# Nanobody mutations against a DSBA-like domain

A glutamate sits among the nonpolar helical side chains of this site on the target, a DSBA-like thioredoxin domain-containing protein from unclassified Candidatus Rokubacteria. The binder is a nanobody. Every structure and binding effect here is predicted; none is measured.

Target: MGDDLVIQWKAFPLRPEPDPTVSFKGTYREEGWRRCDAMAQGDGIRFTPWPRDDYPNWSLPALEAAKCVALQGPEAFERLHLRLYEAFFTRSVNIAQPKELVAVIQESGADMPRFLADLESGSAREAVLADYEEALTRDRVRAIPTVIVEGGQRLTGLTDLPTYRKAIESA

Starting nanobody: QVQLQESGGGLVEAGGSLRLSCLGSGLTYGILRTGWFRQAPGKEREFVASINSWGVIINYADSVKGRFTISRDNAKNTVYLQMSSLKPEDTAVYYCAGEDPRGRRVWGQGTQVTVSS

Predicted starting complex, target first:
Amino acid sequence: MGDDLVIQWKAFPLRPEPDPTVSFKGTYREEGWRRCDAMAQGDGIRFTPWPRDDYPNWSLPALEAAKCVALQGPEAFERLHLRLYEAFFTRSVNIAQPKELVAVIQESGADMPRFLADLESGSAREAVLADYEEALTRDRVRAIPTVIVEGGQRLTGLTDLPTYRKAIESA
Amino acid sequence: QVQLQESGGGLVEAGGSLRLSCLGSGLTYGILRTGWFRQAPGKEREFVASINSWGVIINYADSVKGRFTISRDNAKNTVYLQMSSLKPEDTAVYYCAGEDPRGRRVWGQGTQVTVSS
Repeated sequence: MGDDLVIQWKAFPLRPEPDPTVSFKGTYREEGWRRCDAMAQGDGIRFTPWPRDDYPNWSLPALEAAKCVALQGPEAFERLHLRLYEAFFTRSVNIAQPKELVAVIQESGADMPRFLADLESGSAREAVLADYEEALTRDRVRAIPTVIVEGGQRLTGLTDLPTYRKAIESA
Repeated sequence: QVQLQESGGGLVEAGGSLRLSCLGSGLTYGILRTGWFRQAPGKEREFVASINSWGVIINYADSVKGRFTISRDNAKNTVYLQMSSLKPEDTAVYYCAGEDPRGRRVWGQGTQVTVSS
């Protein structure tokens, strides 16, 4: 199944504009993270409860970083993608803050001069917004994660590997 | 529609300080790059400073380096220009300008800064 699967990552900014009212402690997000941590225990992935007062409130920077680094090839993208998840969910890095996000990109091994040039061009933000518009209009995505399998089956929300495998094999 | 509004201008003595603000409104996805420009009477509009959407790529004109600081607060959709050690030659109308991801340039209406000797 591995070599027979092509995955196309698409950006979906939950918060395309900065939202200063977003918080974590005492909110629905806190319980959701505990549930994700419980579901991920068999996968070796940890969801550490967010200890900081400053919770990420803007989706575009991390998605723009992903678009920029994707221009450096699929291996560079995969390294950044995994580091962003670890940074946000496990290490409590505020990936909406440029200084913290830049450090994560550098740690992923990306070519930083190229990243900064591509960021300056504005093409990454345009690509993120194009994915978002496509998701809202064509694919009618309203929640994340959403996985659309060839053949039209849609999986919304975090689920387990057997469920994903069944959906892929049924296509 | 993106709109930009400057504020914070005024009259100040040489050596003084002012802080200009550029408030964005009508933004769907924010402004990618914001800059400050100025125009003294009878002169062409000149670049002063710029800051990208992340706030990590910052440029200054040589004439203001070390005296002016550009910053942004994306939660408030605002870009600031902190001006210090002001000189009479800094007297001008100061404009902010933004560029959206599609390359459209938007200008504010300007705010007057007057530095008296």

Numbering is sequential along each chain. Each trial mutates the template, the best nanobody so far.

## Trial 1: p.Ile57Glu

Binder Ile57, in CDR2, packs against target Glu120. Predicted binding after p.Ile57Glu is worse than the template's. The variant finds no reliable pose, plausibly because the two glutamates repel.

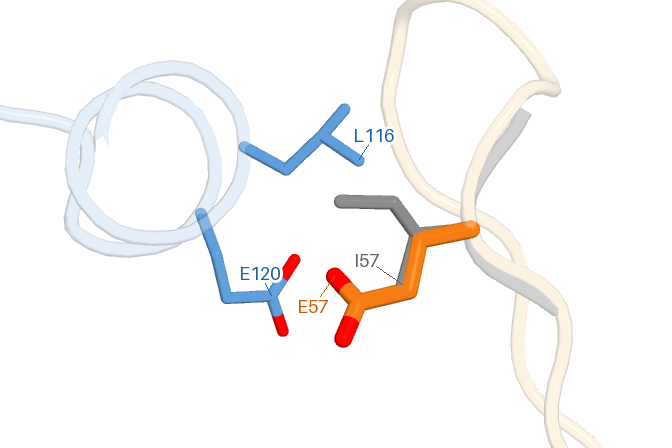
p.Ile57Glu on the template's pose near target Leu116 and Glu120, with the old side chain gray, the new one orange and target residues blue. In every panel, a dashed line is a polar contact in that particular model; the description keeps to bonds found in a majority of the models.

## Trial 2: p.Leu32His/p.Arg33Lys/p.Asp100Thr

In CDR1, Leu32 rests on target Arg125 and Arg33 forms a salt bridge with target Glu120; CDR3 Asp100 has no stable contact. Next to the template, the variant is predicted to bind better, and replaces it. His32 packs on target Gly122, Lys33 keeps the bridge and Thr100 stays clear, while binder Thr28 loses its backbone hydrogen bond to target Glu17. These contacts do not explain the gain.

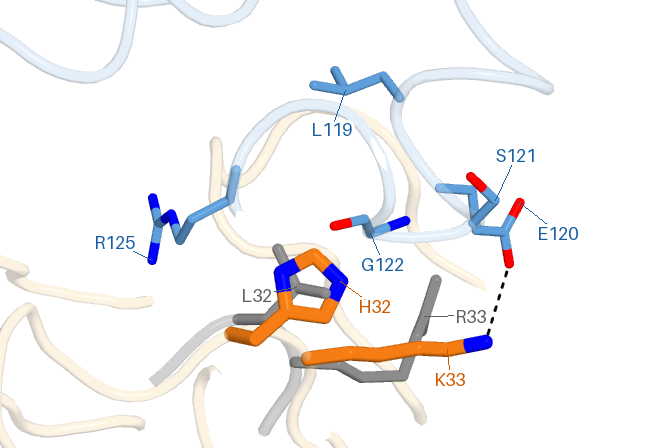
p.Leu32His/p.Arg33Lys near target Glu120, Gly122 and Arg125.

## Trial 3: p.Ser53Gly/p.Ile57Val/p.Asn59Asp

In CDR2, Ser53 grazes target Trp58, Glu64 and Arg125, Ile57 packs on target Leu116 and Glu120, and Asn59 brushes that glutamate. The computed binding verdict is unfavorable. Gly53 and Asp59 make no lasting contact, and Val57 only skims its partners. Shorter side chains and an acid near target Glu120 may both cost something.

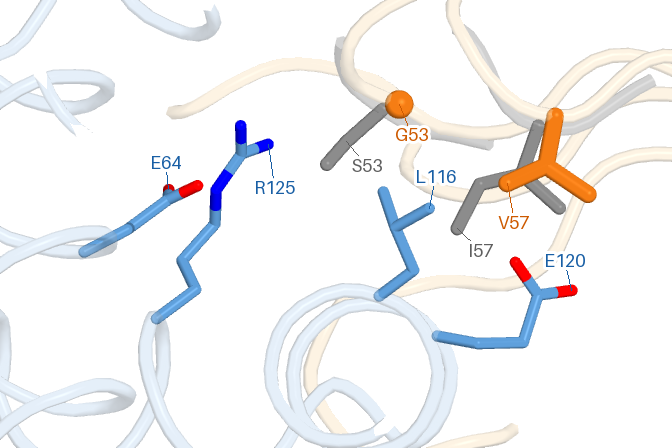
p.Ser53Gly/p.Ile57Val near target Glu64, Leu116, Glu120 and Arg125.

## Trial 4: p.Leu27Ile/p.Tyr29Gly/p.Pro101Met

In CDR1, Leu27 brushes target Glu17 and Tyr29 packs on target Pro16 and Leu129; CDR3 Pro101 grazes target Glu126. Benchmarked against the template, the variant ranks far lower for predicted binding. No dependable pose emerges. Glycine removes the side-chain packing at 29, a likely but unisolated cause.

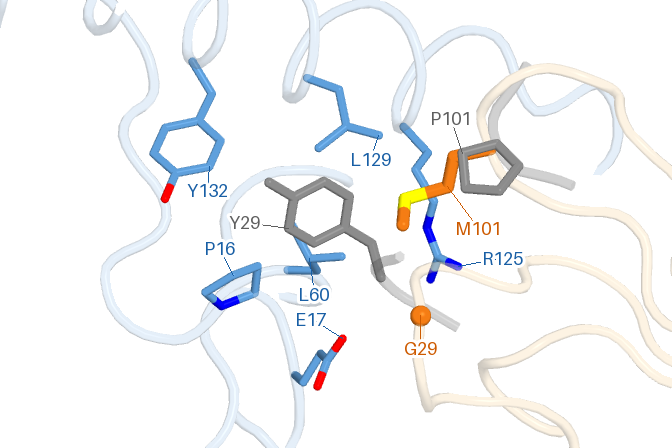
p.Tyr29Gly/p.Pro101Met near target Pro16, Arg125 and Leu129.

## Trial 5: p.Lys33Tyr/p.Val56Phe/p.Pro101Val

Binder Lys33 pairs with target Glu120, CDR2 Val56 rests on target Pro98, and Pro101 skims target Glu126. Given these mutations, the variant is expected to fall short of the template. Phe56 adds target Val102 and Val101 packs on Glu126, but Tyr33 hardly reaches Glu120. The added packing may not repay the lost charge pair.

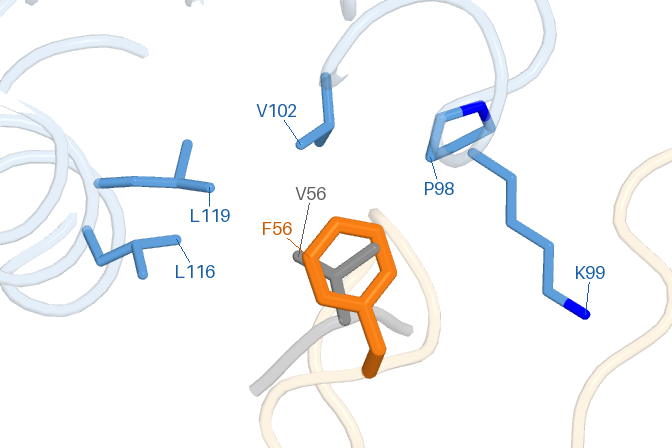
p.Val56Phe near target Pro98, Val102 and Leu119.

## Trial 6: p.Tyr29Met/p.His32Tyr/p.Trp54Met

Binder Tyr29 lies on target Pro16 and Leu129, and His32 on target Gly122. CDR2 Trp54 occupies a pocket of target Pro61, Ala65, Pro98, Leu101, Val102, Ile105, Phe115 and Leu119, hydrogen bonding to target Glu64. With these mutations, the complex is predicted to form far less readily. The pose is unresolved. Methionine lacks tryptophan's broad ring and hydrogen-bond donor, though the other mutations may contribute.

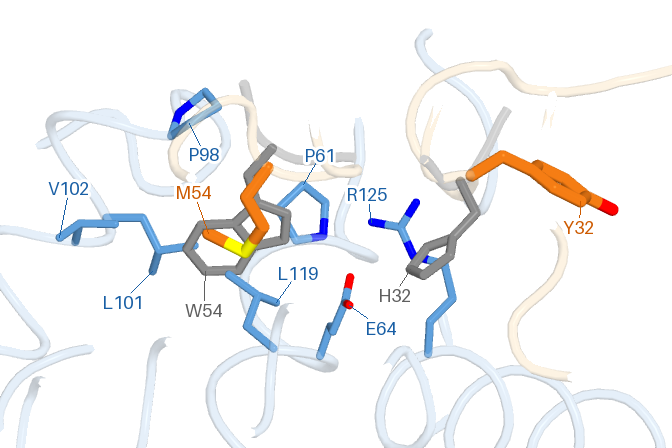
p.His32Tyr/p.Trp54Met near target Pro61, Glu64, Leu119 and Arg125.

## Trial 7: p.Lys33Tyr/p.Ile57Met/p.Pro101Val

Binder Lys33 bridges to target Glu120, Ile57 packs on target Leu116 and Glu120, and Pro101 brushes target Glu126. Modelled binding is worse than the template's. Tyr33 packs on Glu120, Met57 trades Leu116 for target Leu119, and Val101 covers target Arg125 and Glu126. As in trial 5, neutral tyrosine beside the acid is a suspect.

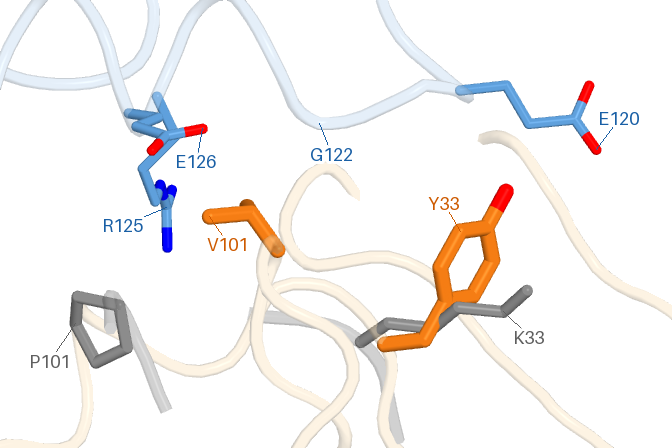
p.Lys33Tyr/p.Pro101Val near target Glu120, Arg125 and Glu126, with the old binder laid onto the new pose.

## Trial 8: p.His32Leu/p.Arg104Asn/p.Arg105Lys

Binder His32 rests on target Gly122; CDR3 Arg104 and Arg105 have no persistent contacts. Next to the template, the variant is predicted to bind worse. Its placement is uncertain. Restoring leucine hints that histidine suits position 32, but the CDR3 mutations confound this.

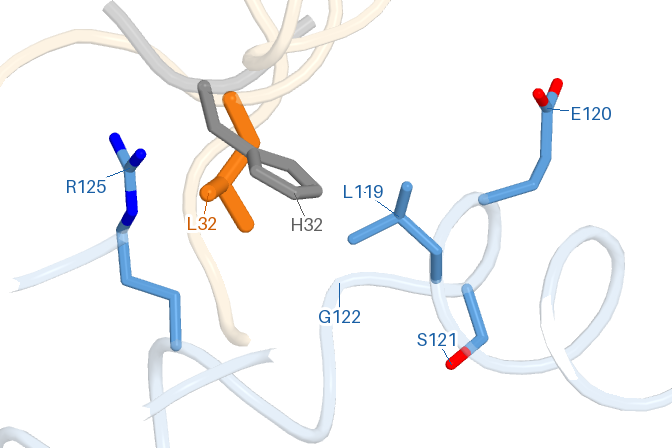
p.His32Leu near target Glu120, Gly122 and Arg125.

## Trial 9: p.Gly30Asp/p.Ser53Asn/p.Pro101Ser

CDR1 Gly30 has no stable contact, Ser53 grazes target Trp58, Glu64 and Arg125, and Pro101 skims target Glu126. The computed verdict is about neutral, so the template stays. Asp30 brushes target Leu129, Asn53 hydrogen bonds to Glu64 and packs on Arg125, and Ser101 meets Arg125 and Glu126. Binder His32 and Trp54 also gain packing. The cost of burying polar groups may cancel these gains.

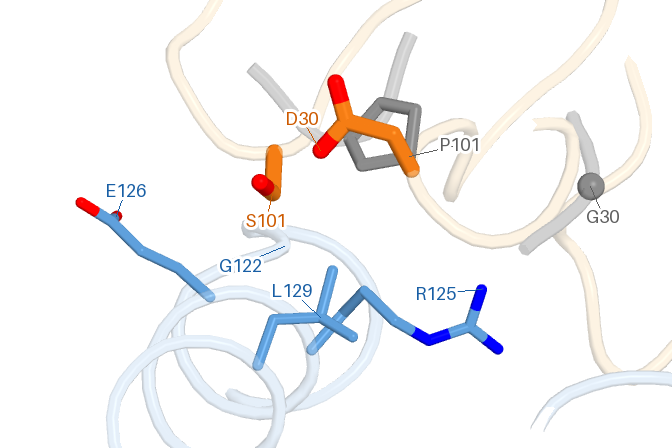
p.Gly30Asp/p.Pro101Ser near target Arg125, Glu126 and Leu129.

## Trial 10: p.Arg105Asp

Binder Arg105 makes no lasting target contact. Benchmarked against the template, the variant ranks higher for predicted binding and is carried forward. Asp105 also stays clear. Binder His32 gains target Arg125, Ile57 gains target Leu119, and Asn59 hydrogen bonds to target Glu120, while the Lys33 salt bridge disappears. The benefit seems indirect, perhaps through loop conformation, and evidently does not require that bridge.

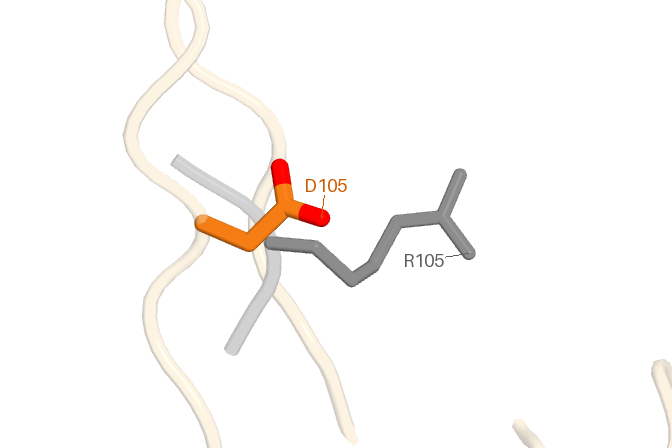
p.Arg105Asp, with no target residue close enough to draw.

## Trial 11: p.Trp54Val

Binder Trp54 fills the nonpolar pocket and hydrogen bonds to target Glu64. Given p.Trp54Val, the variant is expected to fall far short of the template. No credible pose remains. Valine is hydrophobic but probably too small for the pocket, and its side chain cannot donate a hydrogen bond.

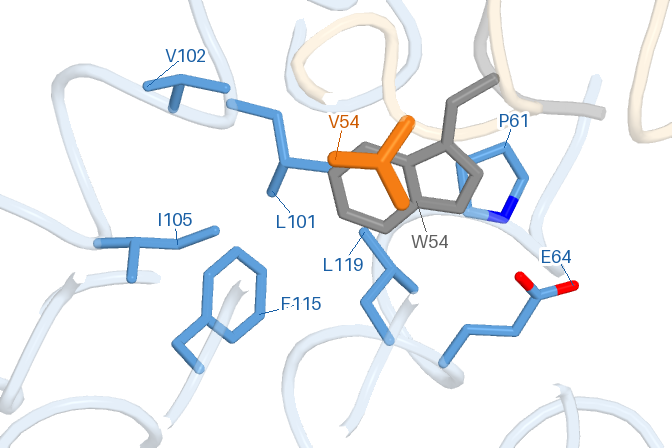
p.Trp54Val near target Glu64, Leu101, Phe115 and Leu119.

## Trial 12: p.Tyr29Leu/p.Gly30Ile/p.Pro101Val

Binder Tyr29 packs on target Pro16, Glu17 and Leu129, with a backbone hydrogen bond to target Arg125. Gly30 grazes Leu129, and Pro101 covers target Gly122, Arg125 and Glu126. The mutated complex is predicted to form more readily, giving a new template. Each replacement keeps those partners. Binder His32 gains a hydrogen bond to the target Glu120 backbone, Lys33 regains its bridge, and Trp54 adds packing on target Glu64. The aliphatic side chains may seat the loops better, though none earns individual credit.

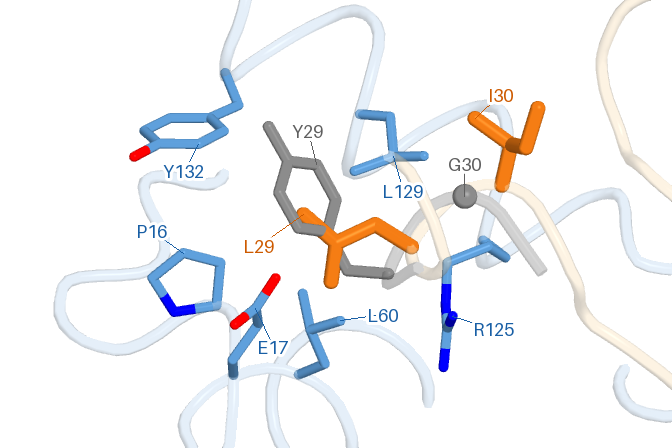
p.Tyr29Leu/p.Gly30Ile near target Pro16, Glu17, Arg125 and Leu129.

## Trial 13: p.Trp54Glu

Binder Trp54 lines the pocket, both packing on and hydrogen bonding to target Glu64. Predicted binding after p.Trp54Glu is far worse than the template's. The pose changes, leaving Glu54 without stable contact. A carboxylate presumably suits neither the nonpolar walls nor the resident acid.

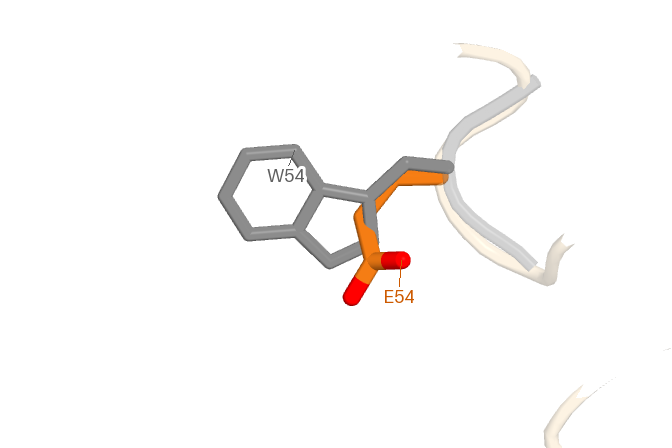
p.Trp54Glu, with the old binder laid onto the new pose and no target residue close enough to draw.

## Trial 14: p.Ser53Thr/p.Trp54Ser/p.Ile57Leu

Binder Ser53 hydrogen bonds to target Arg125, Trp54 fills the pocket, and Ile57 packs on target Leu116, Leu119 and Glu120. Next to the template, the variant is predicted to bind far worse. Thr53 and Leu57 preserve those contacts, but Ser54 reaches only target Pro61, and binder His32 loses its hydrogen bond. New packing by binder Thr53, Val56 and Ala75 apparently cannot offset the vacated pocket.

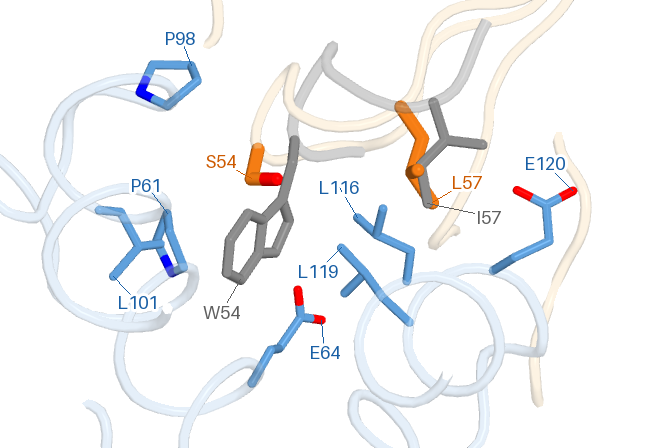
p.Trp54Ser/p.Ile57Leu near target Pro61, Glu64, Leu116 and Glu120.

## Trial 15: p.Lys33Arg/p.Asn52Ser/p.Arg102Lys

Binder Lys33 pairs with target Glu120, CDR2 Asn52 brushes target Leu119, and CDR3 Arg102 forms a salt bridge with target Glu133. The computed verdict is strongly unfavorable. Arg33 keeps its bridge, but Ser52 and Lys102 lose contact, and binder Ile57 and Val101 shed some packing. Lysine may lack the reach that arginine offers at 102, although that mutation is not isolated.

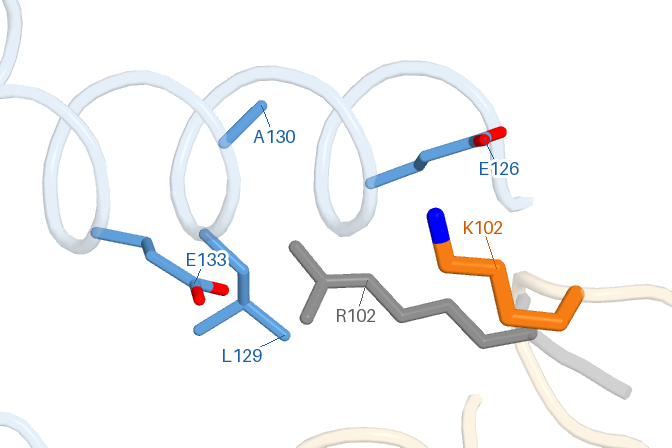
p.Arg102Lys near target Glu126, Leu129 and Glu133.

## What the predictions favor

The best design comes from trial 12, with a confidently modelled interface and far better predicted binding than the start. It carries p.Tyr29Leu/p.Gly30Ile/p.Leu32His/p.Arg33Lys/p.Asp100Thr/p.Pro101Val/p.Arg105Asp.

Final nanobody: QVQLQESGGGLVEAGGSLRLSCLGSGLTLIIHKTGWFRQAPGKEREFVASINSWGVIINYADSVKGRFTISRDNAKNTVYLQMSSLKPEDTAVYYCAGETVRGRDVWGQGTQVTVSS

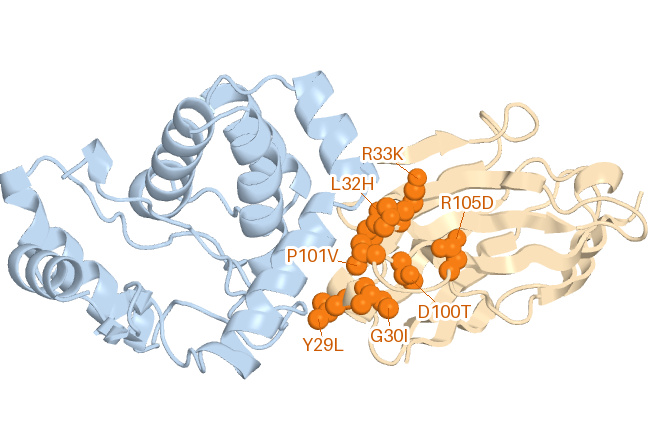
The final complex, with the target pale blue, the binder pale orange and side chains that differ from the start as orange spheres.

Above all, the predictions favor binder Trp54, whose ring fills the nonpolar pocket while hydrogen bonding to target Glu64. Around it, they favor hydrophobic Val56 against target Pro98, Ile57 against target Leu116, Leu119 and Glu120, and a small polar residue at 53 beside target Arg125.

With less certainty, since these positions change only in groups, they favor Leu29 on target Pro16 and Leu129, His32 at the target Glu120 backbone, Val101 over target Arg125 and Glu126, and positively charged Lys33 and Arg102 facing target Glu120 and Glu133. Away from the interface, aspartate is preferred to arginine at 105.

The clearest things to avoid are replacing Trp54 with a smaller or acidic residue and placing glutamate at 57. Glycine at 29, tyrosine at 33 and lysine at 102 are also suspect.